# Reading a minibinder's interface with a DUF5615 domain-containing protein

The target, from a bacterial DUF5615 domain-containing protein: MLKFVIDEDMPRSKAKILKTKGYETLDVRNCGLRGASDDEVFRFAQKEKAVILTGDLGFGNLLYFPVSSHYGIVITHFPNEISTSELNNQIIKAFDNLIETDFKGNLIILEPGKIRIRRK

The starting minibinder, 79 residues long: NKPIRMLLETKLGGAKVVAEMQQPENDKEPYLVIDMTLLKTGESKRVIILAQNYPQMKALEEVVLEEYEEFLKEIEENQ

Predicted structure:
């Protein structure tokens, strides 16, 4: 049902995790958006009516990306030294606590043991 | 567990804060849900805290108020 645009700064294994959960995924590296700016990624996600999955806190700027203006933004904000395996595990746990209606228009920030959702 | 419910004052009106521990069936980890809504604007934020980060019961209201203060800062910054 949901479609995700996976930003360049995310490990490639993320697409596999989301596909295993039944989500459609679009990795920007495979969509001609390698090296694209945040604004270019955002426009692509809007065109695709997709949730953005990124590690870039710049997508959390509510003045540039207002609540209700998009199809969902998920930012993973974890320690730099976290292993890919543990990061993937944290994301799986977070998604187990989210439903489809949590995404559209909302800013979601994932941190160790916390999910923060700005919504309207 | 009984939910924690607060009506808190803001610079521009009241806020409704509801916090509740959730215990999933099976072996899933318990978690705390904090829902905060500004009564004047309807702006809202939800915070979910998994059991590994769940503080002692005495500190629970402090955690809720800390998240509330952070929410107010976000609102002020986005005016």
């Amino acid at each position: 049902m949901l479609k995700f645009v996976i930003d360049e700064d995310m490990p490639r294994s993320k697409a596999k995790i989301l596909k295993t959960k039944g989500y459609e995924t679009l990795d920007v590296r495979n969509c001609g958006l390698r090296g694209a700016s945040d604004d270019e990624v955002f426009r692509f996600a809007q065109k695709e009516k997709a949730v953005i999955l990124t590690g870039d806190l710049g997508f959390g700027n509510l003045l540039y990306f207002p609540v209700s203006s998009h199809y969902g933004i998920v930012i993973t904000h974890f320690p730099n030294e976290i292993s890919t395996s543990e990061l993937n595990n944290q994301i799986i746990k977070a998604f187990d606590n989210l439903i489809e209606t949590d995404f559209k228009g909302n800013l979601i920030i994932l941190e160790p043991g916390k999910i923060r959702i700005r919504r309207k | 567990n009984k939910p924690i419910r607060m009506l808190l004052e803001t610079k521009l009106g009241g806020a409704k804060v509801v916090a509740e521990m959730q215990q999933p069936e099976n072996d899933k980890e318990p978690y705390l849900v904090i829902d905060m809504t500004l009564l004047k604007t309807g702006e809202s934020k939800r915070v979910i805290i998994l059991a590994q980060n769940y503080p002692q019961m005495k500190a629970l209201e402090e955690v809720v108020l800390e998240e509330y203060e952070e929410f107010l800062k976000e609102i002020e910054e986005n005016q």

The site centers on a target strand running from K114 to R119, where positively charged side chains surround I115 and I117. The binder lays its fourth strand alongside, with S44, R46, I48 and L50 hydrogen-bonding backbone to backbone with target R119, I117, I115 and G113. Glutamates on the binder's helix form salt bridges with target K114, R116 and R118. Nearby lie a target loop carrying L62 and a helical surface carrying E86, Q90, K93, D96 and N97.

The structures and binding effects described here, however plausible, are computed predictions rather than measurements. Every substitution is in the binder, and each design is built on and compared with the best design so far.

## The paired strands and their surroundings

Problem: Tell me if L50Y+E74Q compromises binding.

Solution: No, predicted binding is intact. At the end of the binder's fourth strand, Y50 keeps leucine's contacts with target G113 and adds hydrogen bonds to target N97 and the K93 backbone. On the helix, Q74 trades a salt bridge with target R118 for a hydrogen bond and rests against target L62. Gains and losses may cancel, or neither may matter much. We keep the starting design.

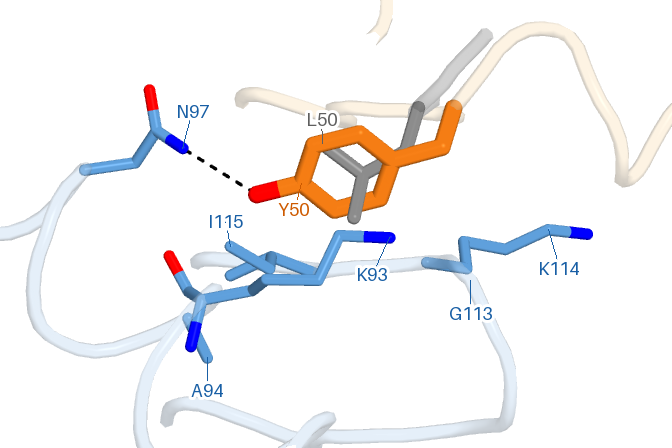
L50Y near target K93, N97 and G113, with the old side chain gray, the new one orange and target residues blue. Throughout, dashed lines are the polar contacts of just the one model drawn; only those that persist from model to model count as bonds in the text.

Problem: True or false: relative to the starting design, E43Y+V47N would favor binding.

Solution: False; it is predicted to disfavor binding. In the starting design's fourth strand, E43 pairs with target R118 and V47 lies against target R116. The variant cannot be placed reliably, so its contacts are unknown. Losing a complementary charge could hurt, as could replacing valine, a good strand former, with asparagine.

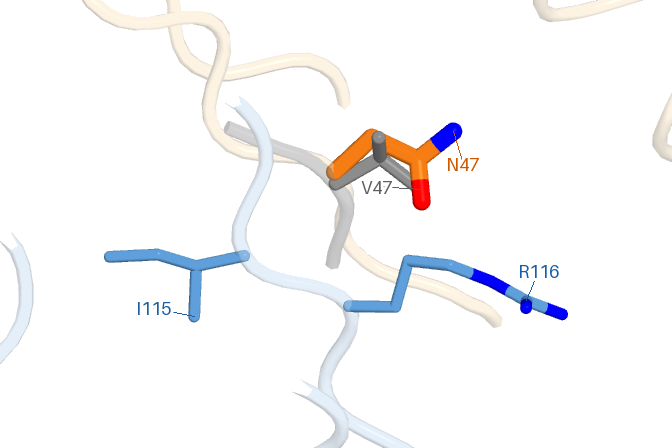
V47N beside target I115 and R116.

Problem: Evaluate D35Y+T41D: better binder, worse binder, or equivalent?

Solution: A worse binder, by prediction. D35, on the binder's third strand, forms a salt bridge with target R119, and loop residue T41 makes a backbone hydrogen bond to target K120. Again the variant's placement is uncertain. Tyrosine cannot supply aspartate's charge, a plausible cost, but T41D may share the blame.

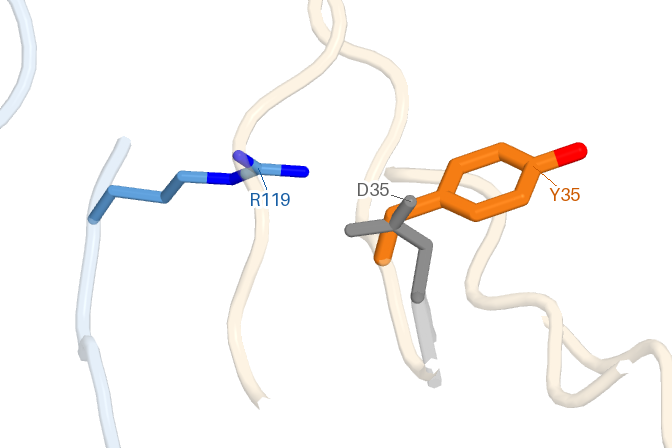
D35Y near target R119, with the variant laid onto the earlier design's pose.

Problem: Tighter or looser binding after D27A?

Solution: Neither, really, in the model. Neither aspartate nor alanine at this binder loop position holds a steady contact with the target. Binder Y31 settles against target N97 without evident benefit, and we stay with the starting design.

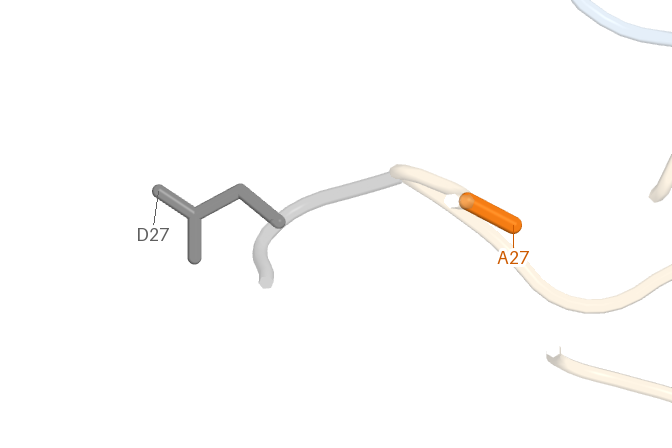
D27A, with the old binder laid onto the new pose and no target residue close enough to draw.

## Around target R116 and R118

Problem: Tell me if K45Y compromises binding.

Solution: No, binding is expected to hold about level. K45, on the fourth strand, lies against target R116 and R118, bringing its positive charge close to that of R116. Tyrosine keeps the packing and replaces the repulsion with a hydrogen bond. However, binder E29 loses its salt bridge to target K93, and binder F71 leaves target R118, perhaps offsetting the gain. We keep K45.

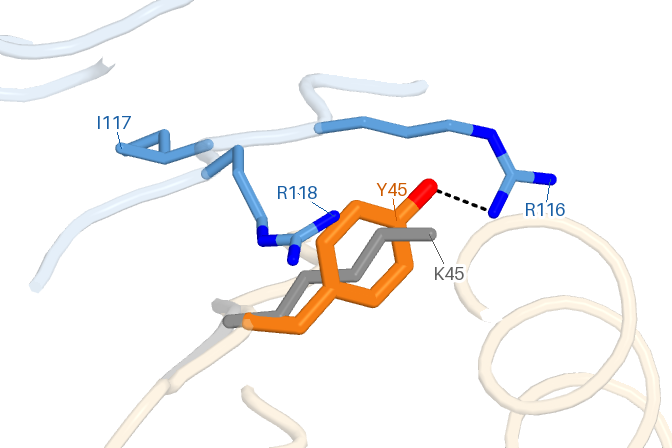
K45Y alongside target R116, I117 and R118.

Problem: True or false: Y31A+N78E would favor binding to the target.

Solution: True, and the predicted gain is large. Near the end of the binder's helix, E78 keeps asparagine's contact with target L62 and adds a salt bridge to target R118. Position 31, on the third strand, only grazes target N97 before and after. Another acid beside this basic strand is the visible explanation, though we cannot separate it from the removal of tyrosine. This becomes the best design so far.

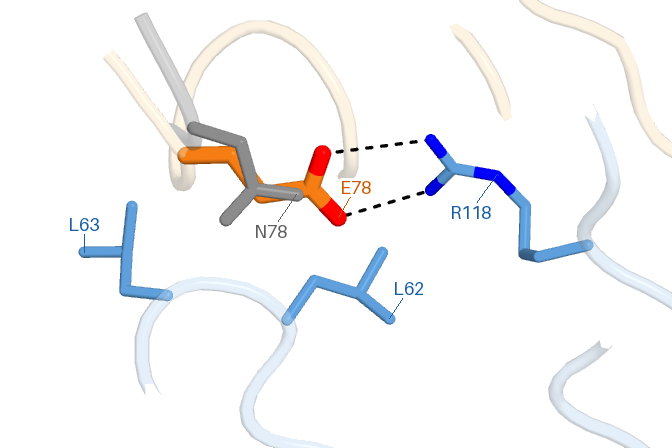
N78E with target L62, L63 and R118.

Problem: Evaluate K45W: better binder, worse binder, or equivalent?

Solution: Worse, as modelled. Tryptophan removes the like charge and still lies against target R116 and R118, but R118 loses its packing with binder F71 and its salt bridge with binder E74. Both aromatics tried here cost contacts elsewhere, suggesting that a ring relieves repulsion at the price of unsettling other side chains.

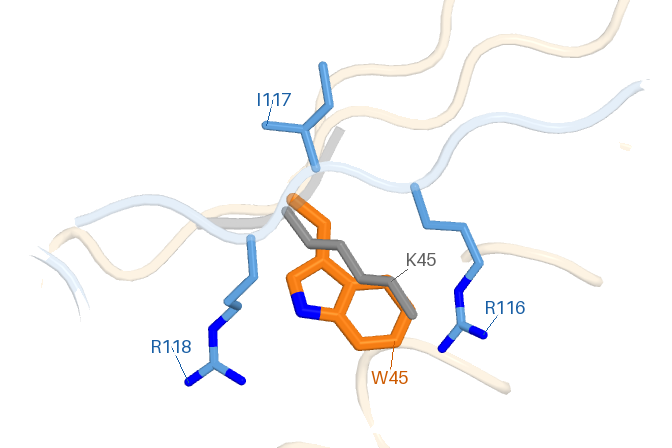
K45W next to target R116, I117 and R118.

## The target's helical surface

Problem: Tighter or looser binding after N53Y?

Solution: Tighter, the prediction says. Asparagine in this binder loop rests against target G113. Tyrosine keeps that contact, covers target P112 and hydrogen-bonds to target E86 and Q90. A ring with a polar tip seems suited to spanning from the target's loop to its helix. We carry N53Y forward.

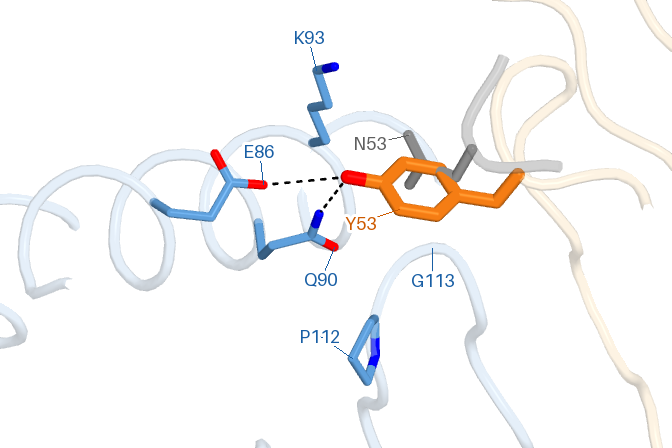
N53Y among target E86, Q90, P112 and G113.

Problem: Tell me if E29F+F71Y compromises binding.

Solution: No, computed binding is about the same. Loop residue F29 gives up the salt bridge with target K93 for packing against K93 and D96 and a backbone hydrogen bond to target N97. On the binder's helix, Y71 meets target R118 as phenylalanine does. Elsewhere, binder Q52 gains a hydrogen bond to target K93, while binder E43 loses its bridge to R118. The exchange looks even, and neither substitution is kept.

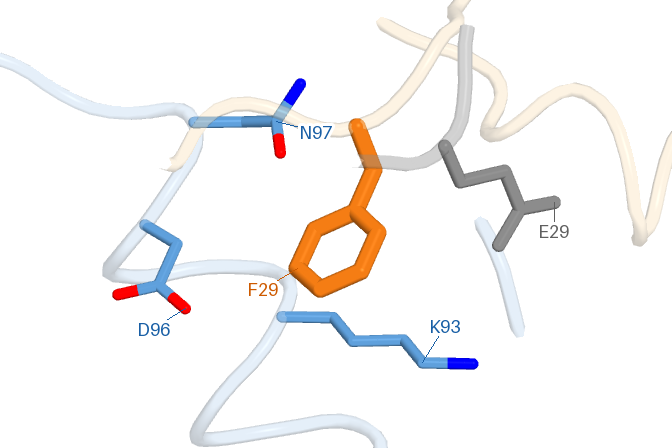
E29F facing target K93, D96 and N97.

## The binder's helix and the loop around target L62

Problem: True or false: relative to the best design so far, T41S+E74Y would favor binding.

Solution: False; predicted binding is far worse. Binder position 41 only brushes target K120 either way. Y74 lies against target L62 and R118 and hydrogen-bonds to the backbone of target G60, but glutamate's salt bridge with R118 is gone, and binder R46 loses its packing against target R119. The E74Q design tolerates losing that bridge, so charge alone may not explain this; tyrosine's bulk or T41S could contribute.

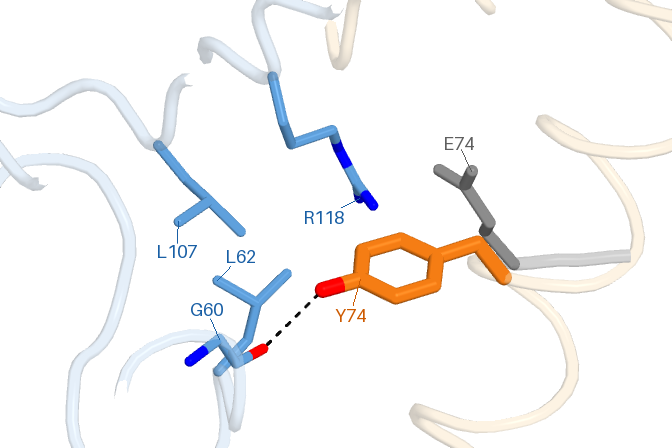
E74Y near target G60, L62 and R118.

Problem: Evaluate L50Y+E78W: better binder, worse binder, or equivalent?

Solution: The model makes it a worse binder. Y50 again adds a hydrogen bond to target N97. W78 spreads over target N61, L62 and L63 but forfeits the salt bridge to target R118, and binder Y53 loses its hydrogen bond to target Q90. Since L50Y appears earlier in a neutral pair, suspicion falls on E78W, without proof.

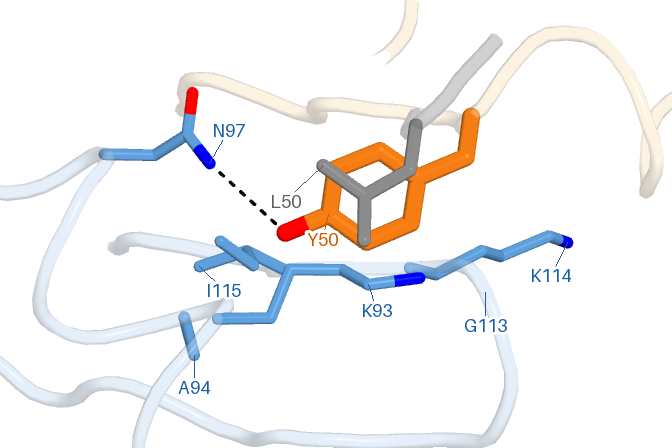
L50Y beside target K93, N97 and G113.

## The binder's loops and the interface rim

Problem: Tighter or looser binding after A51P+Y53N?

Solution: Much looser, by prediction. Back to asparagine, binder position 53 loses its hydrogen bonds to target E86 and Q90 and finds the backbone of target P112 instead. Position 51 has no steady target contact either way, yet neighboring Q52 takes up contacts with target Q90 and G113, and binder E29 loses its bridge to target K93. Proline restricts the backbone and may reshape the loop, compounding the loss of tyrosine.

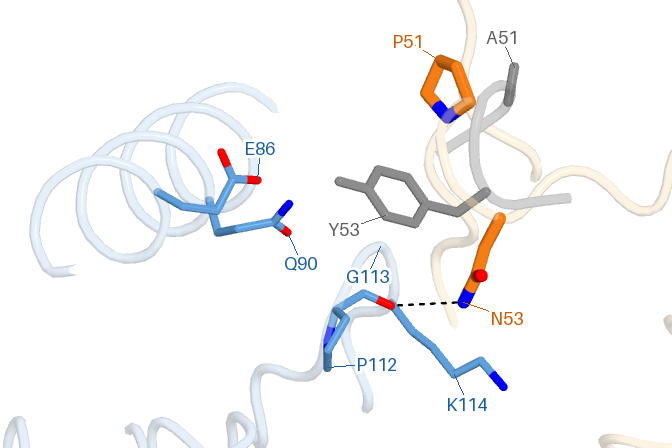
A51P+Y53N with target E86, Q90, P112 and G113.

Problem: Tell me if P24I compromises binding.

Solution: No, modelled binding is essentially unchanged. Proline in this binder loop hardly reaches target N97, whereas isoleucine rests against it. A hydrocarbon touching a polar amide probably earns little. We keep P24.

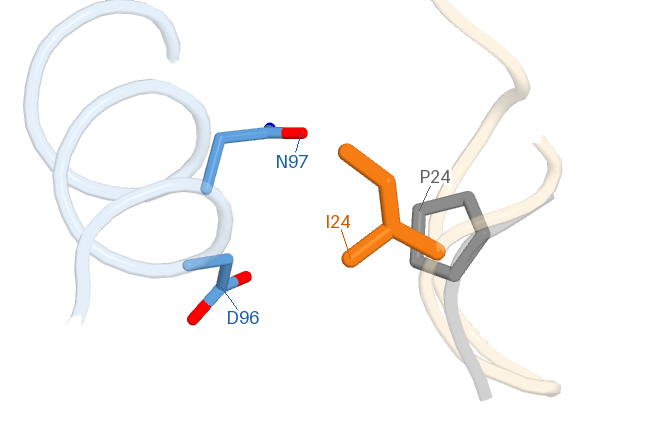
P24I near target D96 and N97.

Problem: True or false: D27A+Y54I would favor binding to the target.

Solution: True; predicted binding improves. Both positions lie in binder loops. Where D27 has no steady contact, A27 makes a backbone-to-backbone hydrogen bond with target D96, perhaps because removing a negative charge lets the loop approach that acid. But D27A alone is neutral in the starting design, so any benefit would depend on context. Position 54 has no steady target contact before or after, leaving its role unexplained. We carry both forward.

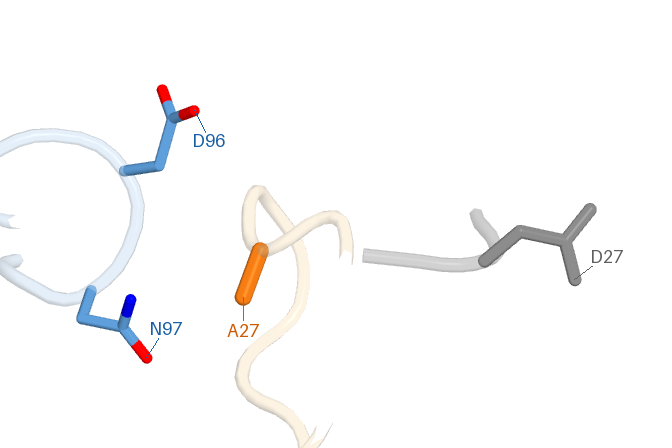
D27A by target D96 and N97, with the old binder laid onto the new pose.

Problem: Evaluate A31E+E70W: better binder, worse binder, or equivalent?

Solution: We expect a worse binder. On the third strand, E31 only skims target N97, as alanine does. On the helix, W70 loses glutamate's marginal contact with target R116. These contacts explain little. The effect may be indirect, since binder I48 and L50 lose their packing against target N97 and K93, respectively.

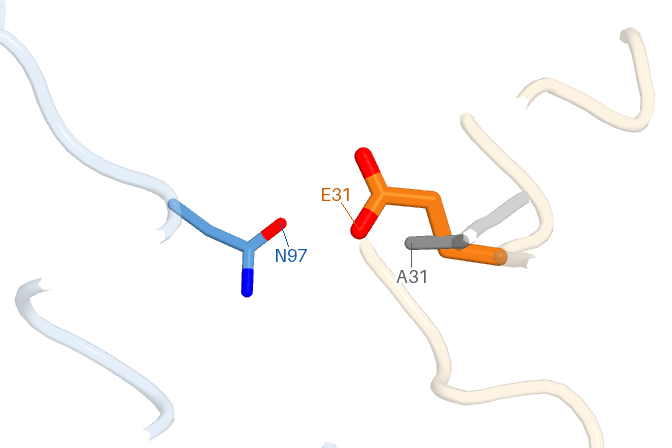
A31E opposite target N97.

Problem: Tighter or looser binding after Y53N alone?

Solution: Neither, really, as computed. Asparagine keeps the contact with target G113 and gives up those with target P112 and Q90. In the best design so far, Y53 already lacks its earlier hydrogen bond to target E86, which may be why it now matters less. This also casts suspicion on A51P in the earlier pair, although the backgrounds differ. Y53 stays.

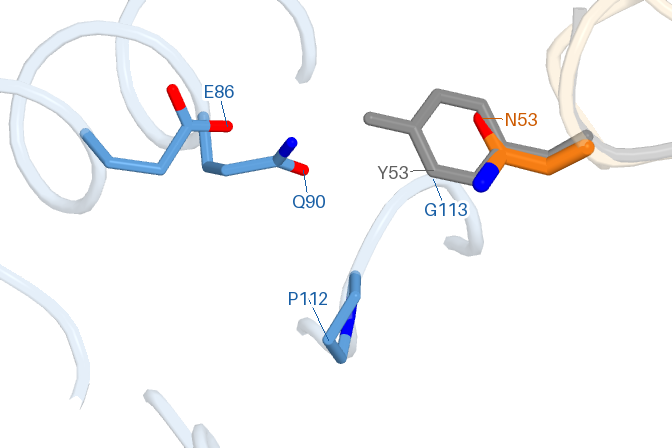
Y53N among target E86, Q90, P112 and G113.

## Around target N97 and I115

Problem: Tell me if N26D+I48E compromises binding.

Solution: Yes, predicted binding is severely compromised. I48, on the fourth strand, nestles against target I115 and N97. Glutamate keeps the backbone pairing but loses that packing, and binder L50 comes away from target K93. In the loop, D26 loses asparagine's faint contact with target D96. A charge beside hydrophobic I115 is probably costly, though repulsion between binder D26 and target D96 could add to it.

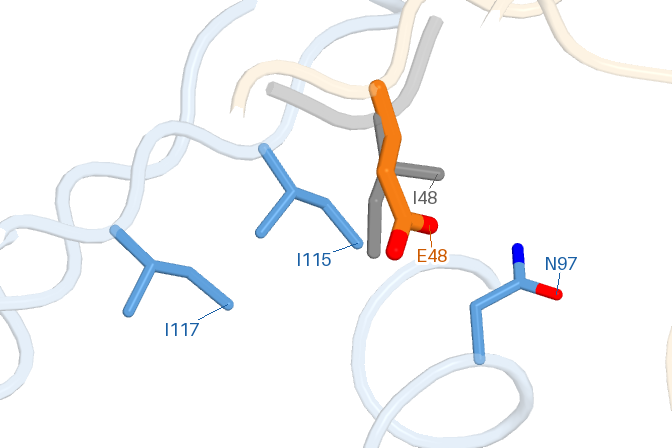
I48E with target N97, I115 and I117.

Problem: True or false: relative to the best design so far, N26Y+I49N would favor binding.

Solution: False; binding is predicted to be about the same. Loop residue Y26 reaches target N97 and I99, and binder K28 gains a salt bridge with target D96. On the fourth strand, N49 gives up most of isoleucine's contact with target K114, and I48 leaves target N97. The loop may gain what the strand loses. Neither substitution is kept.

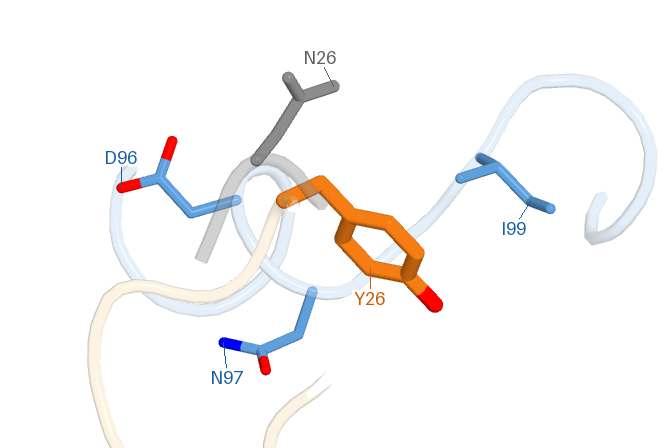
N26Y near target D96, N97 and I99.

## The whole interface

The best design overall carries D27A+Y31A+N53Y+Y54I+N78E and is predicted to bind far better than the start.

Its sequence: NKPIRMLLETKLGGAKVVAEMQQPENAKEPALVIDMTLLKTGESKRVIILAQYIPQMKALEEVVLEEYEEFLKEIEEEQ

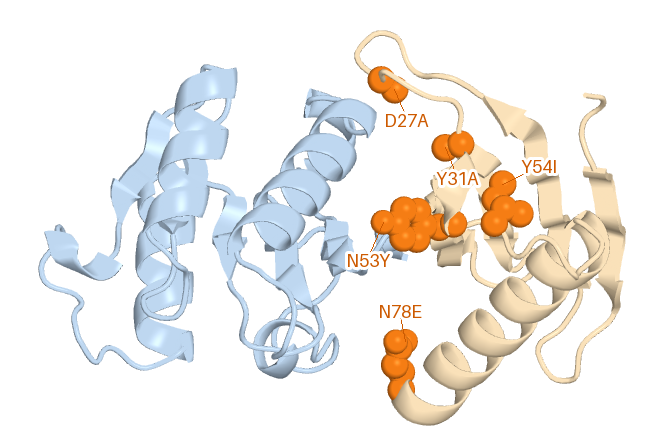
The final complex, with the target pale blue, the binder pale orange and side chains that differ from the start as orange spheres.

What does this target want from a binder? The predictions favor a strand that pairs with the target's backbone through binder positions 44, 46, 48 and 50, with a hydrophobic side chain at 48 against target I115. Around it they favor acids facing the target's positive charges: binder D35 for target R119, E67 for K114 and R116, and E43, E74 and E78 for R118, which also rests against an aromatic ring at binder position 71.

At the rim, the predictions favor tyrosine at binder position 53, reaching toward target Q90, and alanine at 27, near target D96, though both depend on context. Alanine at 31 and isoleucine at 54 belong to improved designs, but their own contributions are untested.

The predictions argue against designs that put a charge at binder position 48, tryptophan at 45 or proline at 51, or that exchange the acids at 35, 43, 70, 74 or 78 for aromatics. Except for K45W, these warnings come from paired substitutions, so the blame is inferred. Extra contact from a larger ring often brings no predicted gain here; the favored designs preserve the paired strand, its hydrophobic packing and the matching charges around it.